User: What surface does this minibinder cover on the low molecular weight protein tyrosine phosphatase from Geomicrobium?

Target: MTSVLFVCTGNTCRSPMAEALLKKANPELTVRSAGIQAMVGASAAKHSRMIVREKGQSLEQHTSTQINEPLLDKSDVVLTMTRSHRDVLHRLYPEYKERIFTLSEFGETDEEVTDPIGGDLAEYRTTAEQLERLLQKIQHKLV

Starting binder: HMSDEELFELYEALQKAAFDNLVTNRATLEADHRYNAAMEEMMQKAEAGKGTKEELVAELKRRIQ

Here is the predicted structure of the unmutated complex.
Amino acid sequence: MTSVLFVCTGNTCRSPMAEALLKKANPELTVRSAGIQAMVGASAAKHSRMIVREKGQSLEQHTSTQINEPLLDKSDVVLTMTRSHRDVLHRLYPEYKERIFTLSEFGETDEEVTDPIGGDLAEYRTTAEQLERLLQKIQHKLV
Amino acid sequence: HMSDEELFELYEALQKAAFDNLVTNRATLEADHRYNAAMEEMMQKAEAGKGTKEELVAELKRRIQ
Repeated sequence: MTSVLFVCTGNTCRSPMAEALLKKANPELTVRSAGIQAMVGASAAKHSRMIVREKGQSLEQHTSTQINEPLLDKSDVVLTMTRSHRDVLHRLYPEYKERIFTLSEFGETDEEVTDPIGGDLAEYRTTAEQLERLLQKIQHKLV
Repeated sequence: HMSDEELFELYEALQKAAFDNLVTNRATLEADHRYNAAMEEMMQKAEAGKGTKEELVAELKRRIQ
């Protein structure tokens, strides 16, 4: 069973949505998310909770997690939202470099997942649709 | 004094400042762990009504330099 870790900055907006969407499409995968700059225990963003709820999933129980070596150790694939996230993780955790990709490069595209922070519900919805498209491209690599 | 939405926006701003420091100044993992503690302190101050969003972001930035 493949273990996937999604990473963004705070683990409140993008990576929780990616986690929920992949779990919905692939319930046999082990899917987690974390942030590079996360306070432990923060809730998912309001708009992220609303978007995920519209898609039949829930982030109501989500609590943010700071990325760490134990979490990396138990992850087969680490998928970051942007190149900056990937590059920072490669520098901080060089022994895990071969597991860490952007979601886009894993899906063989160039687009980065847009940051909806500060935006309205429509911007969060646009980000979620982007995530769904990217996840559709990569999920065959995870089963 | 801050609404839940304003507290969340502060949290996001603090996270961005800390992440930008990792990118720009290539902070070590140990230094970054200290910044996480400082972010928690800034959020506690905000919840106690001690500082504006702008003041607390500036204070975090000062500490991480």

Advisor: It covers the target's loops around Thr9 to Cys13, Ile36 to Ala45 and Ile117, plus the helix bearing Ser84, His85, Val88, Arg91 and Leu92. The binder uses its first two helices and the loop between them. All structures and binding effects here are inferred by computation, not observed. Each mutant is built from and compared with the reference, the best design so far.

User: What does E12Y do in the binder's first helix?

Advisor: The mutant ranks about the same, so Glu12 stays. Both side chains rest against the target's Ile117, and tyrosine adds a hydrogen bond to its Asp115. That extra bond brings no evident advantage.

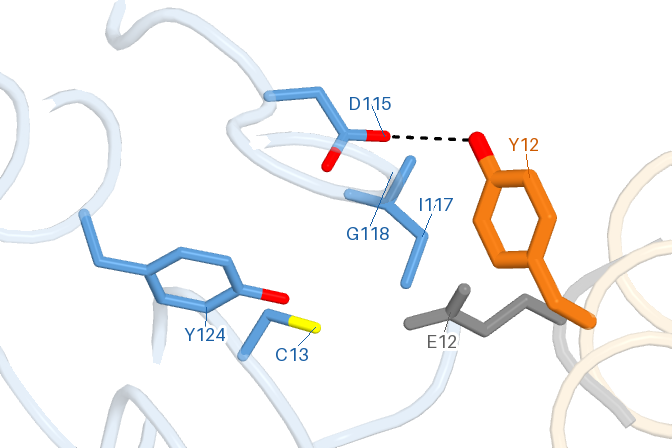
E12Y is shown with the old side chain gray, the new one orange, and target residues, including Asp115 and Ile117, blue. Each close-up shows one of several predicted models, with close polar atoms joined by dashes; the discussion ignores those that don't recur across predictions.

User: And F8V, a turn earlier?

Advisor: It ranks far lower and is dropped. Phe8 lies against the target's Thr12, Cys13 and Ala45, whereas the valine mutant cannot be placed reliably. Valine's short, branched side chain suits helices poorly, which may contribute.

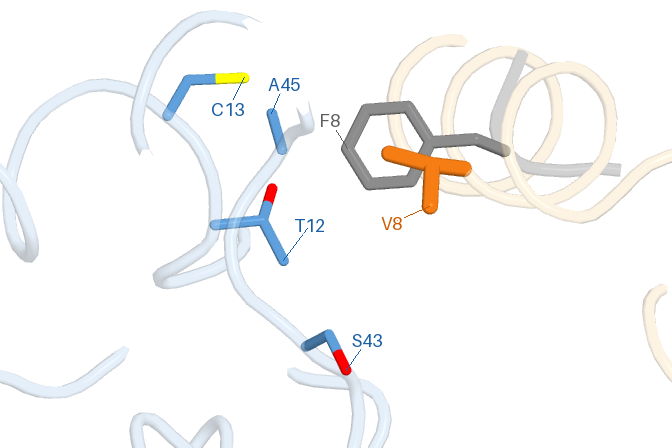
F8V appears beside target residues Thr12, Cys13 and Ala45.

User: What about D32M in the second helix?

Advisor: By the model, this mutant is far more likely to bind, and it becomes the reference. Asp32 hydrogen-bonds to the target's Gln37; methionine instead meets its Ile36. The binder's Asn36 gains hydrogen bonds to target Gln37 and Gln66, while binder Gln15 loses its packing against Gln37. A flexible nonpolar chain plausibly suits this partly hydrophobic patch better than a charge that is costly to bury.

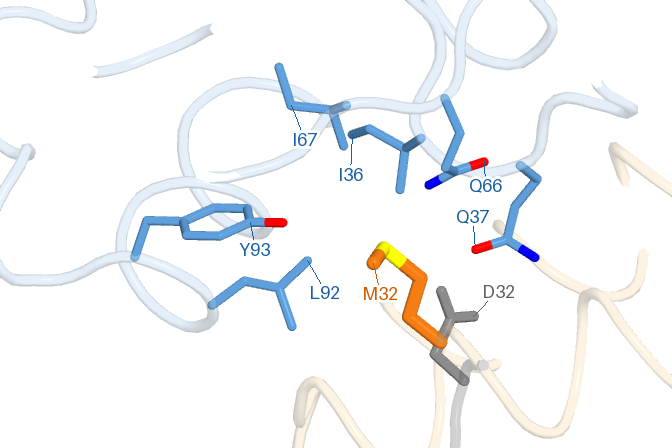
D32M is shown among target residues Ile36, Gln37, Gln66 and Leu92.

User: How does F8L fare?

Advisor: It ranks level with the reference, which keeps Phe8. The ring touches the target's Thr12 and Ala45, while leucine finds no lasting partner. Those contacts seem dispensable in this background.

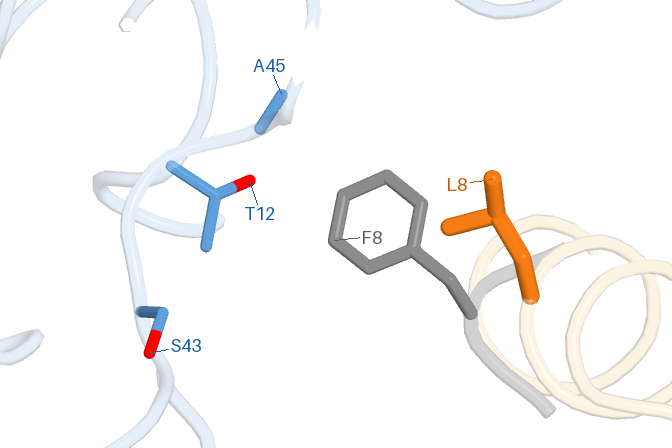
F8L appears near target residues Thr12, Ser43 and Ala45.

User: What happens with Q15S, midway along the first helix?

Advisor: The mutant ranks higher and is the new reference. Serine keeps glutamine's hydrogen bond to the backbone of target Gln37. The binder's Phe8 now reaches target Ile117, and binder Tyr11 meets target Gly10 and Thr12, although binder Met32 leaves target Ile36 and binder Asn36 loses its bond to Gln37. Making the same bond with a shorter side chain may let the helix settle closer.

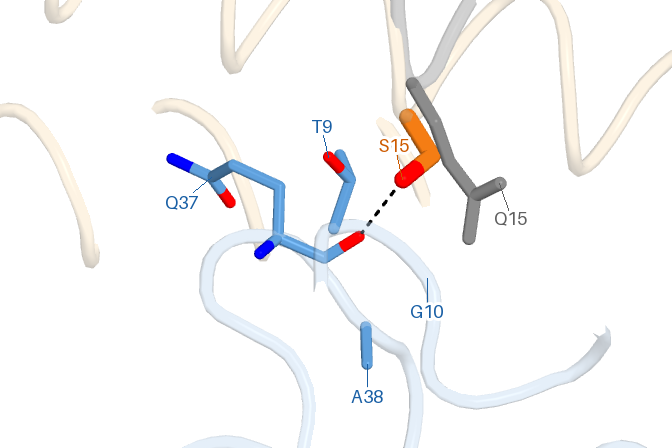
Q15S is shown with target residues Gly10, Gln37 and Ala38.

User: Suppose E12L comes together with N36V and M39W in the second helix?

Advisor: That combination ranks far lower and is set aside. In the reference, Glu12 hydrogen-bonds to target Thr12, Asn36 bonds to the target's Gln66 and Ala38 backbone, and the binder's Met39 leans on target Gln37. The mutant has no dependable bound arrangement. Lost polar bonds or tryptophan's bulk could matter, but no single replacement can be blamed.

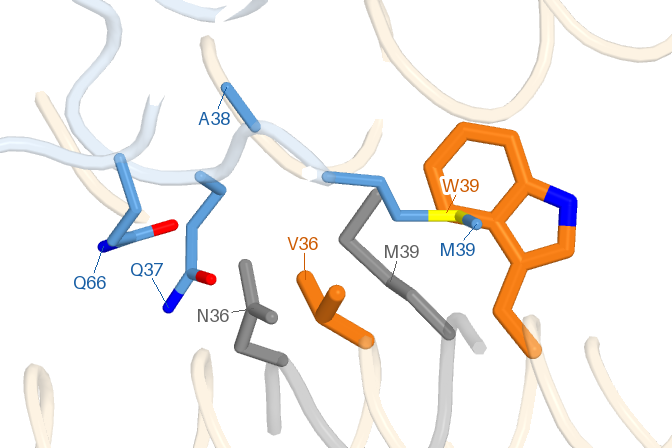
N36V and M39W are laid onto the reference pose near target Gln37, Ala38 and Gln66.

User: What does F19Y do in the first helix?

Advisor: The ranking hardly moves, and Phe19 remains. Its ring sits among the target's Thr9, Ile36, Ser84, His85 and Val88. Tyrosine preserves most of that packing and adds hydrogen bonds to Ser84 and the backbones of Ser84 and His85. These may only repay the cost of taking its hydroxyl out of water.

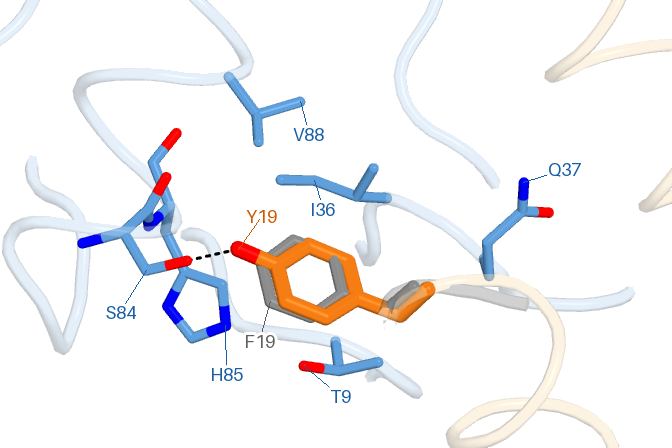
F19Y is shown among target residues Ile36, Ser84, His85 and Val88.

User: How about F8H, Y11G and M43Q together?

Advisor: By the model, binding is about as likely as before, so none is kept. His8 retains contact with the target's Thr12 and Ala45, leaves its Ile117 and bonds to its Ser43 backbone. Gly11, also in the first helix, gives up tyrosine's broad packing and its bonds to the backbones of target Gly10 and Met39. In the second helix, Gln43 touches target Met39 as methionine does. Gains and losses could be cancelling.

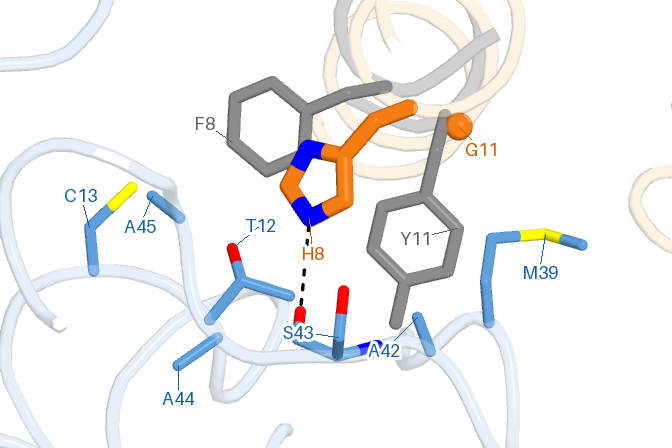
F8H and Y11G appear beside target residues Thr12, Met39 and Ser43.

User: And L22Y, toward the end of the first helix?

Advisor: It ranks far lower, so Leu22 stays. Leucine rests against the target's Gln37; tyrosine also hydrogen-bonds to it and reaches target Ile36 and Val88. Meanwhile, the binder's Met32 loses contact with target Ile67 and Leu92. The larger ring may gain its contacts at the expense of neighbouring hydrophobic packing.

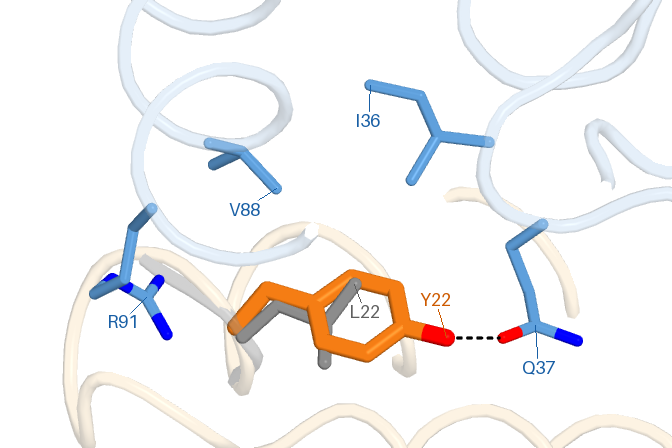
L22Y is shown with target residues Ile36, Gln37, Val88 and Arg91.

User: What comes of Y35H in the second helix?

Advisor: This mutant roughly ties with the reference and is not adopted. Tyrosine only grazes the target's Gln37, whereas histidine sits against it and forms a hydrogen bond. Elsewhere, packing improves at target Ile36, Val88 and Leu92, but hydrogen bonds to target Arg91 disappear, perhaps an even trade.

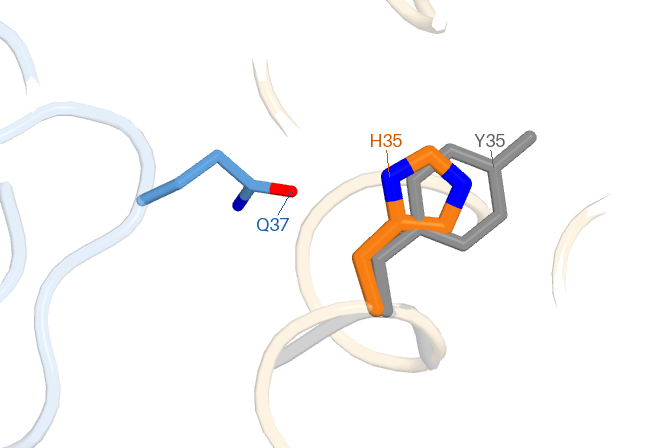
Y35H appears next to the target's Gln37.

User: What about V23M, near the binder's connecting loop?

Advisor: The rank is essentially unchanged, and Val23 is retained. Valine scarcely reaches the target's Val88, while the longer methionine lies against both it and Ser84. The binder's Met32 trades target Leu92 for Gln66, so the added reach comes with some rearrangement.

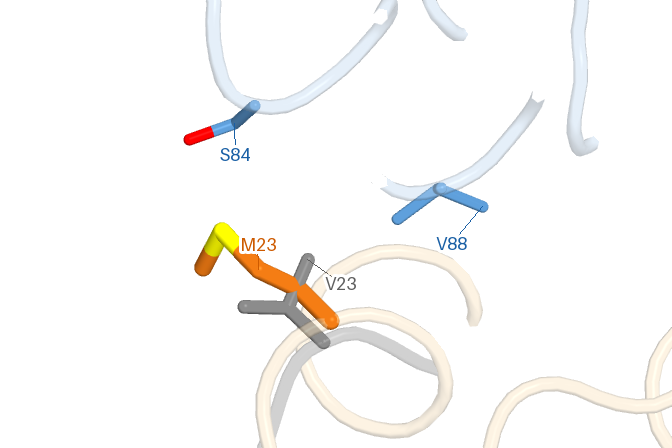
V23M is shown beside target residues Ser84 and Val88.

User: How do A18G, F19H and A27R fare together?

Advisor: The model makes this mutant far less likely to bind, and it is discarded. In the reference, Ala18 touches target Gln37, Phe19 fills its pocket, and the backbone of loop residue Ala27 bonds to target Arg91. No trustworthy complex emerges for the mutant. Glycine might loosen the helix, histidine might be too polar, or arginine might repel Arg91; these effects cannot be separated.

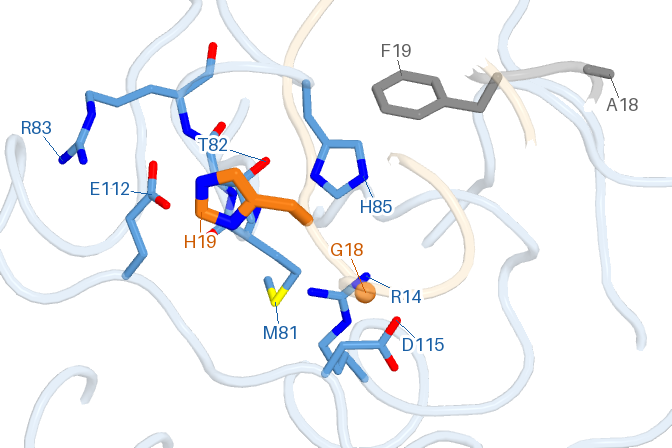
F19H and A18G are laid onto the reference pose, with target Arg14, Thr82 and His85 drawn.

User: What does K53P do in the third helix?

Advisor: It ranks about equally and is not carried forward. Neither lysine nor proline has a persistent target contact. Contacts around the target's Arg91 and Leu92 shift, with no clear link to this remote position.

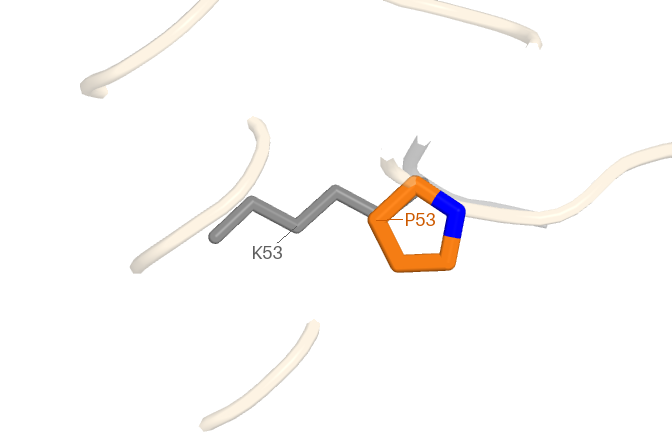
K53P is shown with no target residue close enough to draw.

User: And the charge reversal E40K in the second helix?

Advisor: Predicted binding is much the same, so Glu40 stays. Either side chain lies against the target's Met39. That contact probably uses the nonpolar stem both residues share, leaving the charge unimportant.

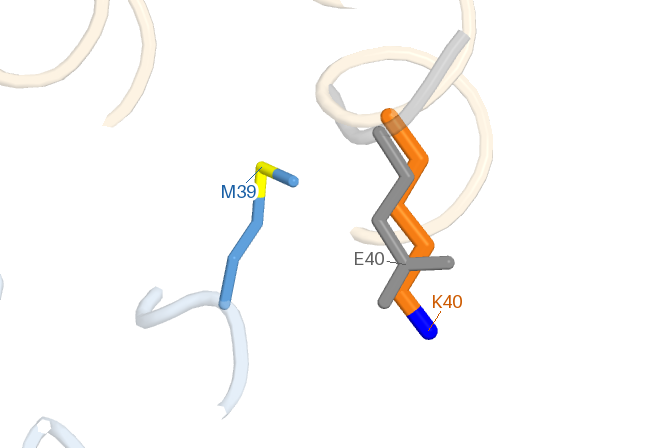
E40K appears beside the target's Met39.

User: What happens with F19H, L22M and R26Y?

Advisor: Together they rank far lower, and the reference stands. They alter the pocket residue Phe19, Leu22 against target Gln37, and the loop's Arg26, which lies close to the similarly charged target Arg91. The mutant's placement is too uncertain to describe new contacts. Both mutants containing F19H fare badly, which casts suspicion on it without isolating it.

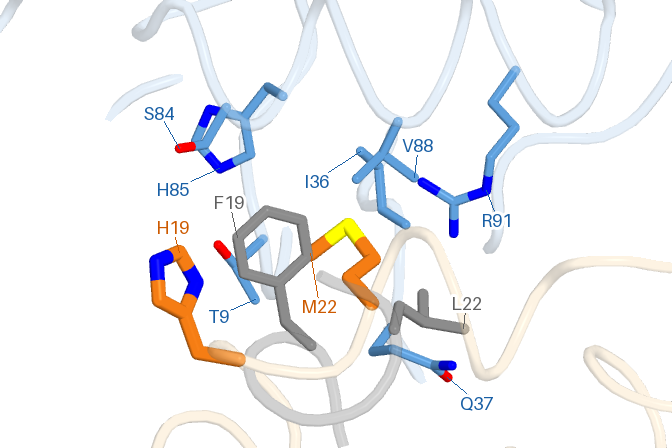
F19H and L22M are laid onto the reference pose near target Ile36, Gln37 and Val88.

User: What about F19Q alone?

Advisor: It ranks far below the reference, so Phe19 is kept. With glutamine replacing the ring between the target's Ile36, His85 and Val88, no reliable binding position is found. Since tyrosine is tolerated, the pocket appears to want a large, mostly nonpolar aromatic ring.

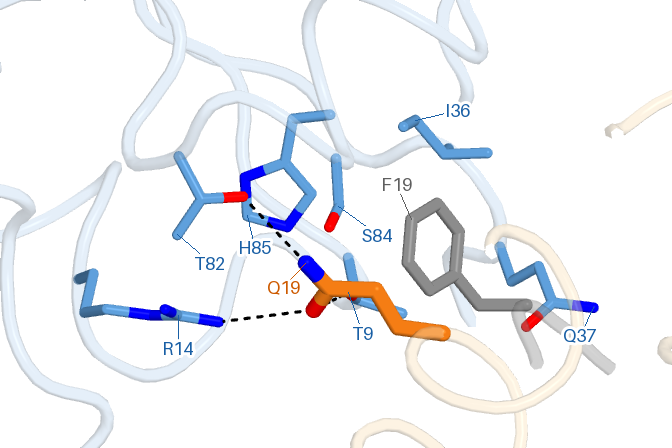
F19Q is shown among target residues Thr9, Ile36, Ser84 and His85.

User: How does N36L compare?

Advisor: It comes out about even, leaving Asn36 in place. Asparagine hydrogen-bonds to the target's Gln66 and Ala38 backbone; leucine instead nestles against both residues and target Met39. Nonpolar contact apparently can substitute for those bonds.

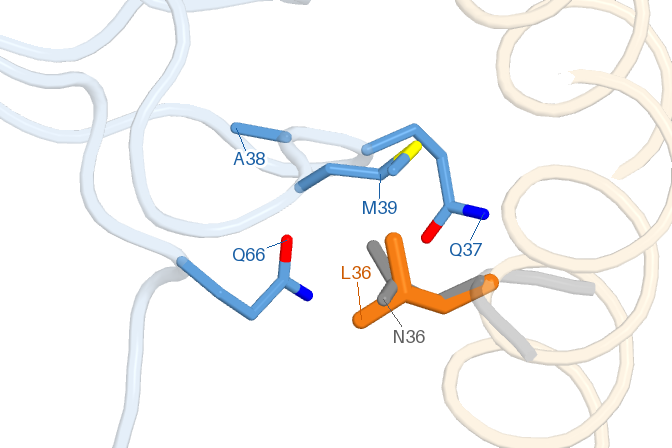
N36L appears with target residues Ala38, Met39 and Gln66.

User: And Y11G, R26G and Y35H together?

Advisor: This mutant ranks higher and becomes the reference. Gly11 sheds tyrosine's contacts and only brushes target Met39, Gly26 removes a positive charge beside target Arg91, and His35 hydrogen-bonds to target Gln37. The binder's Leu22 and Ala27 lose backbone bonds to Arg91 but gain packing against target Val88 and Leu92, respectively. Relief of charge repulsion is a plausible explanation, since Y35H alone changes little, but no mutant isolates R26G.

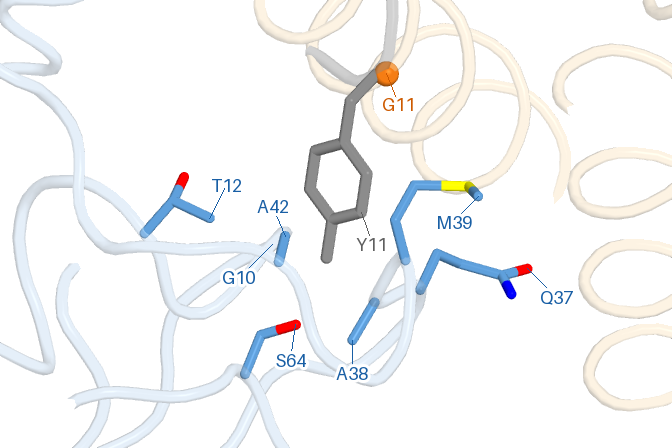
Y11G is shown near target residues Gly10, Thr12, Met39 and Ala42.

User: What does F8E do?

Advisor: The ranking holds steady, and Phe8 stays. Glutamate keeps the contact with the target's Ala45, loses its Thr12 and bonds to its Lys46 backbone. The binder's Glu12 also loses its bond to Thr12, and Leu22 parts from target Val88. Position 8 apparently need not be hydrophobic here.

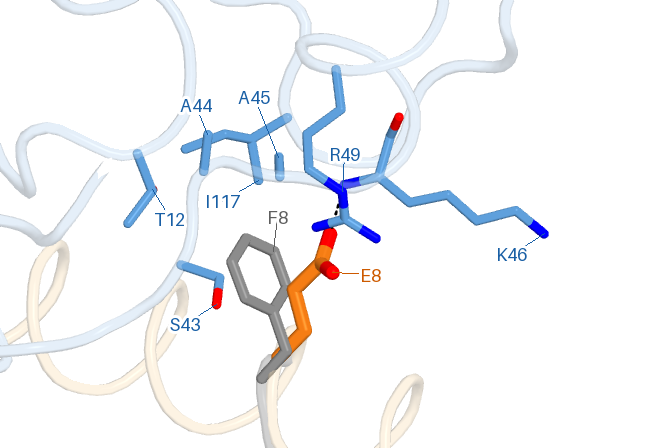
F8E appears beside target residues Thr12, Ala45 and Lys46.

User: Which design ranks highest overall?

Advisor: The one carrying D32M, Q15S, Y11G, R26G and Y35H. It ranks far above the start, and its interface is predicted with confidence.

Final binder: HMSDEELFELGEALSKAAFDNLVTNGATLEAMHRHNAAMEEMMQKAEAGKGTKEELVAELKRRIQ

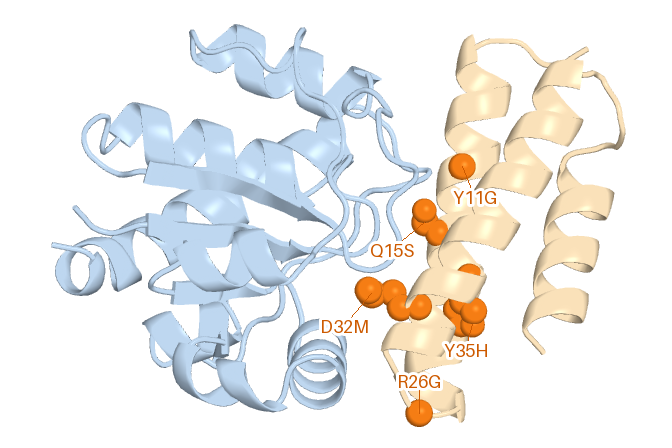
The whole final complex shows the target pale blue, the binder pale orange, and side chains that differ from the start as orange spheres.

User: What does this target want from a binder?

Advisor: The predictions favor phenylalanine or tyrosine at binder position 19, in the pocket formed by the target's Thr9, Ile36, Ser84, His85 and Val88. They prefer methionine to aspartate at 32, although its contacts vary, and in the final design it shows only a backbone bond to target Gln37. That glutamine is a hub: the binder's small Ser15 bonds to its backbone, His35 and Asn36 add hydrogen bonds, and Ala18, Leu22 and Met39 surround it. The binder's Ala27 and Leu29 give target Leu92 nonpolar cover, and leaving position 26 uncharged beside target Arg91 may help.

Binder positions 8, 12, 23, 36 and 40 each allow some variation. The predictions argue against glutamine and possibly histidine at 19, bulky tyrosine at 22, and valine at 8, at least in the starting background. They also give little reason to add hydrogen bonds for their own sake, especially where neighbouring packing is lost.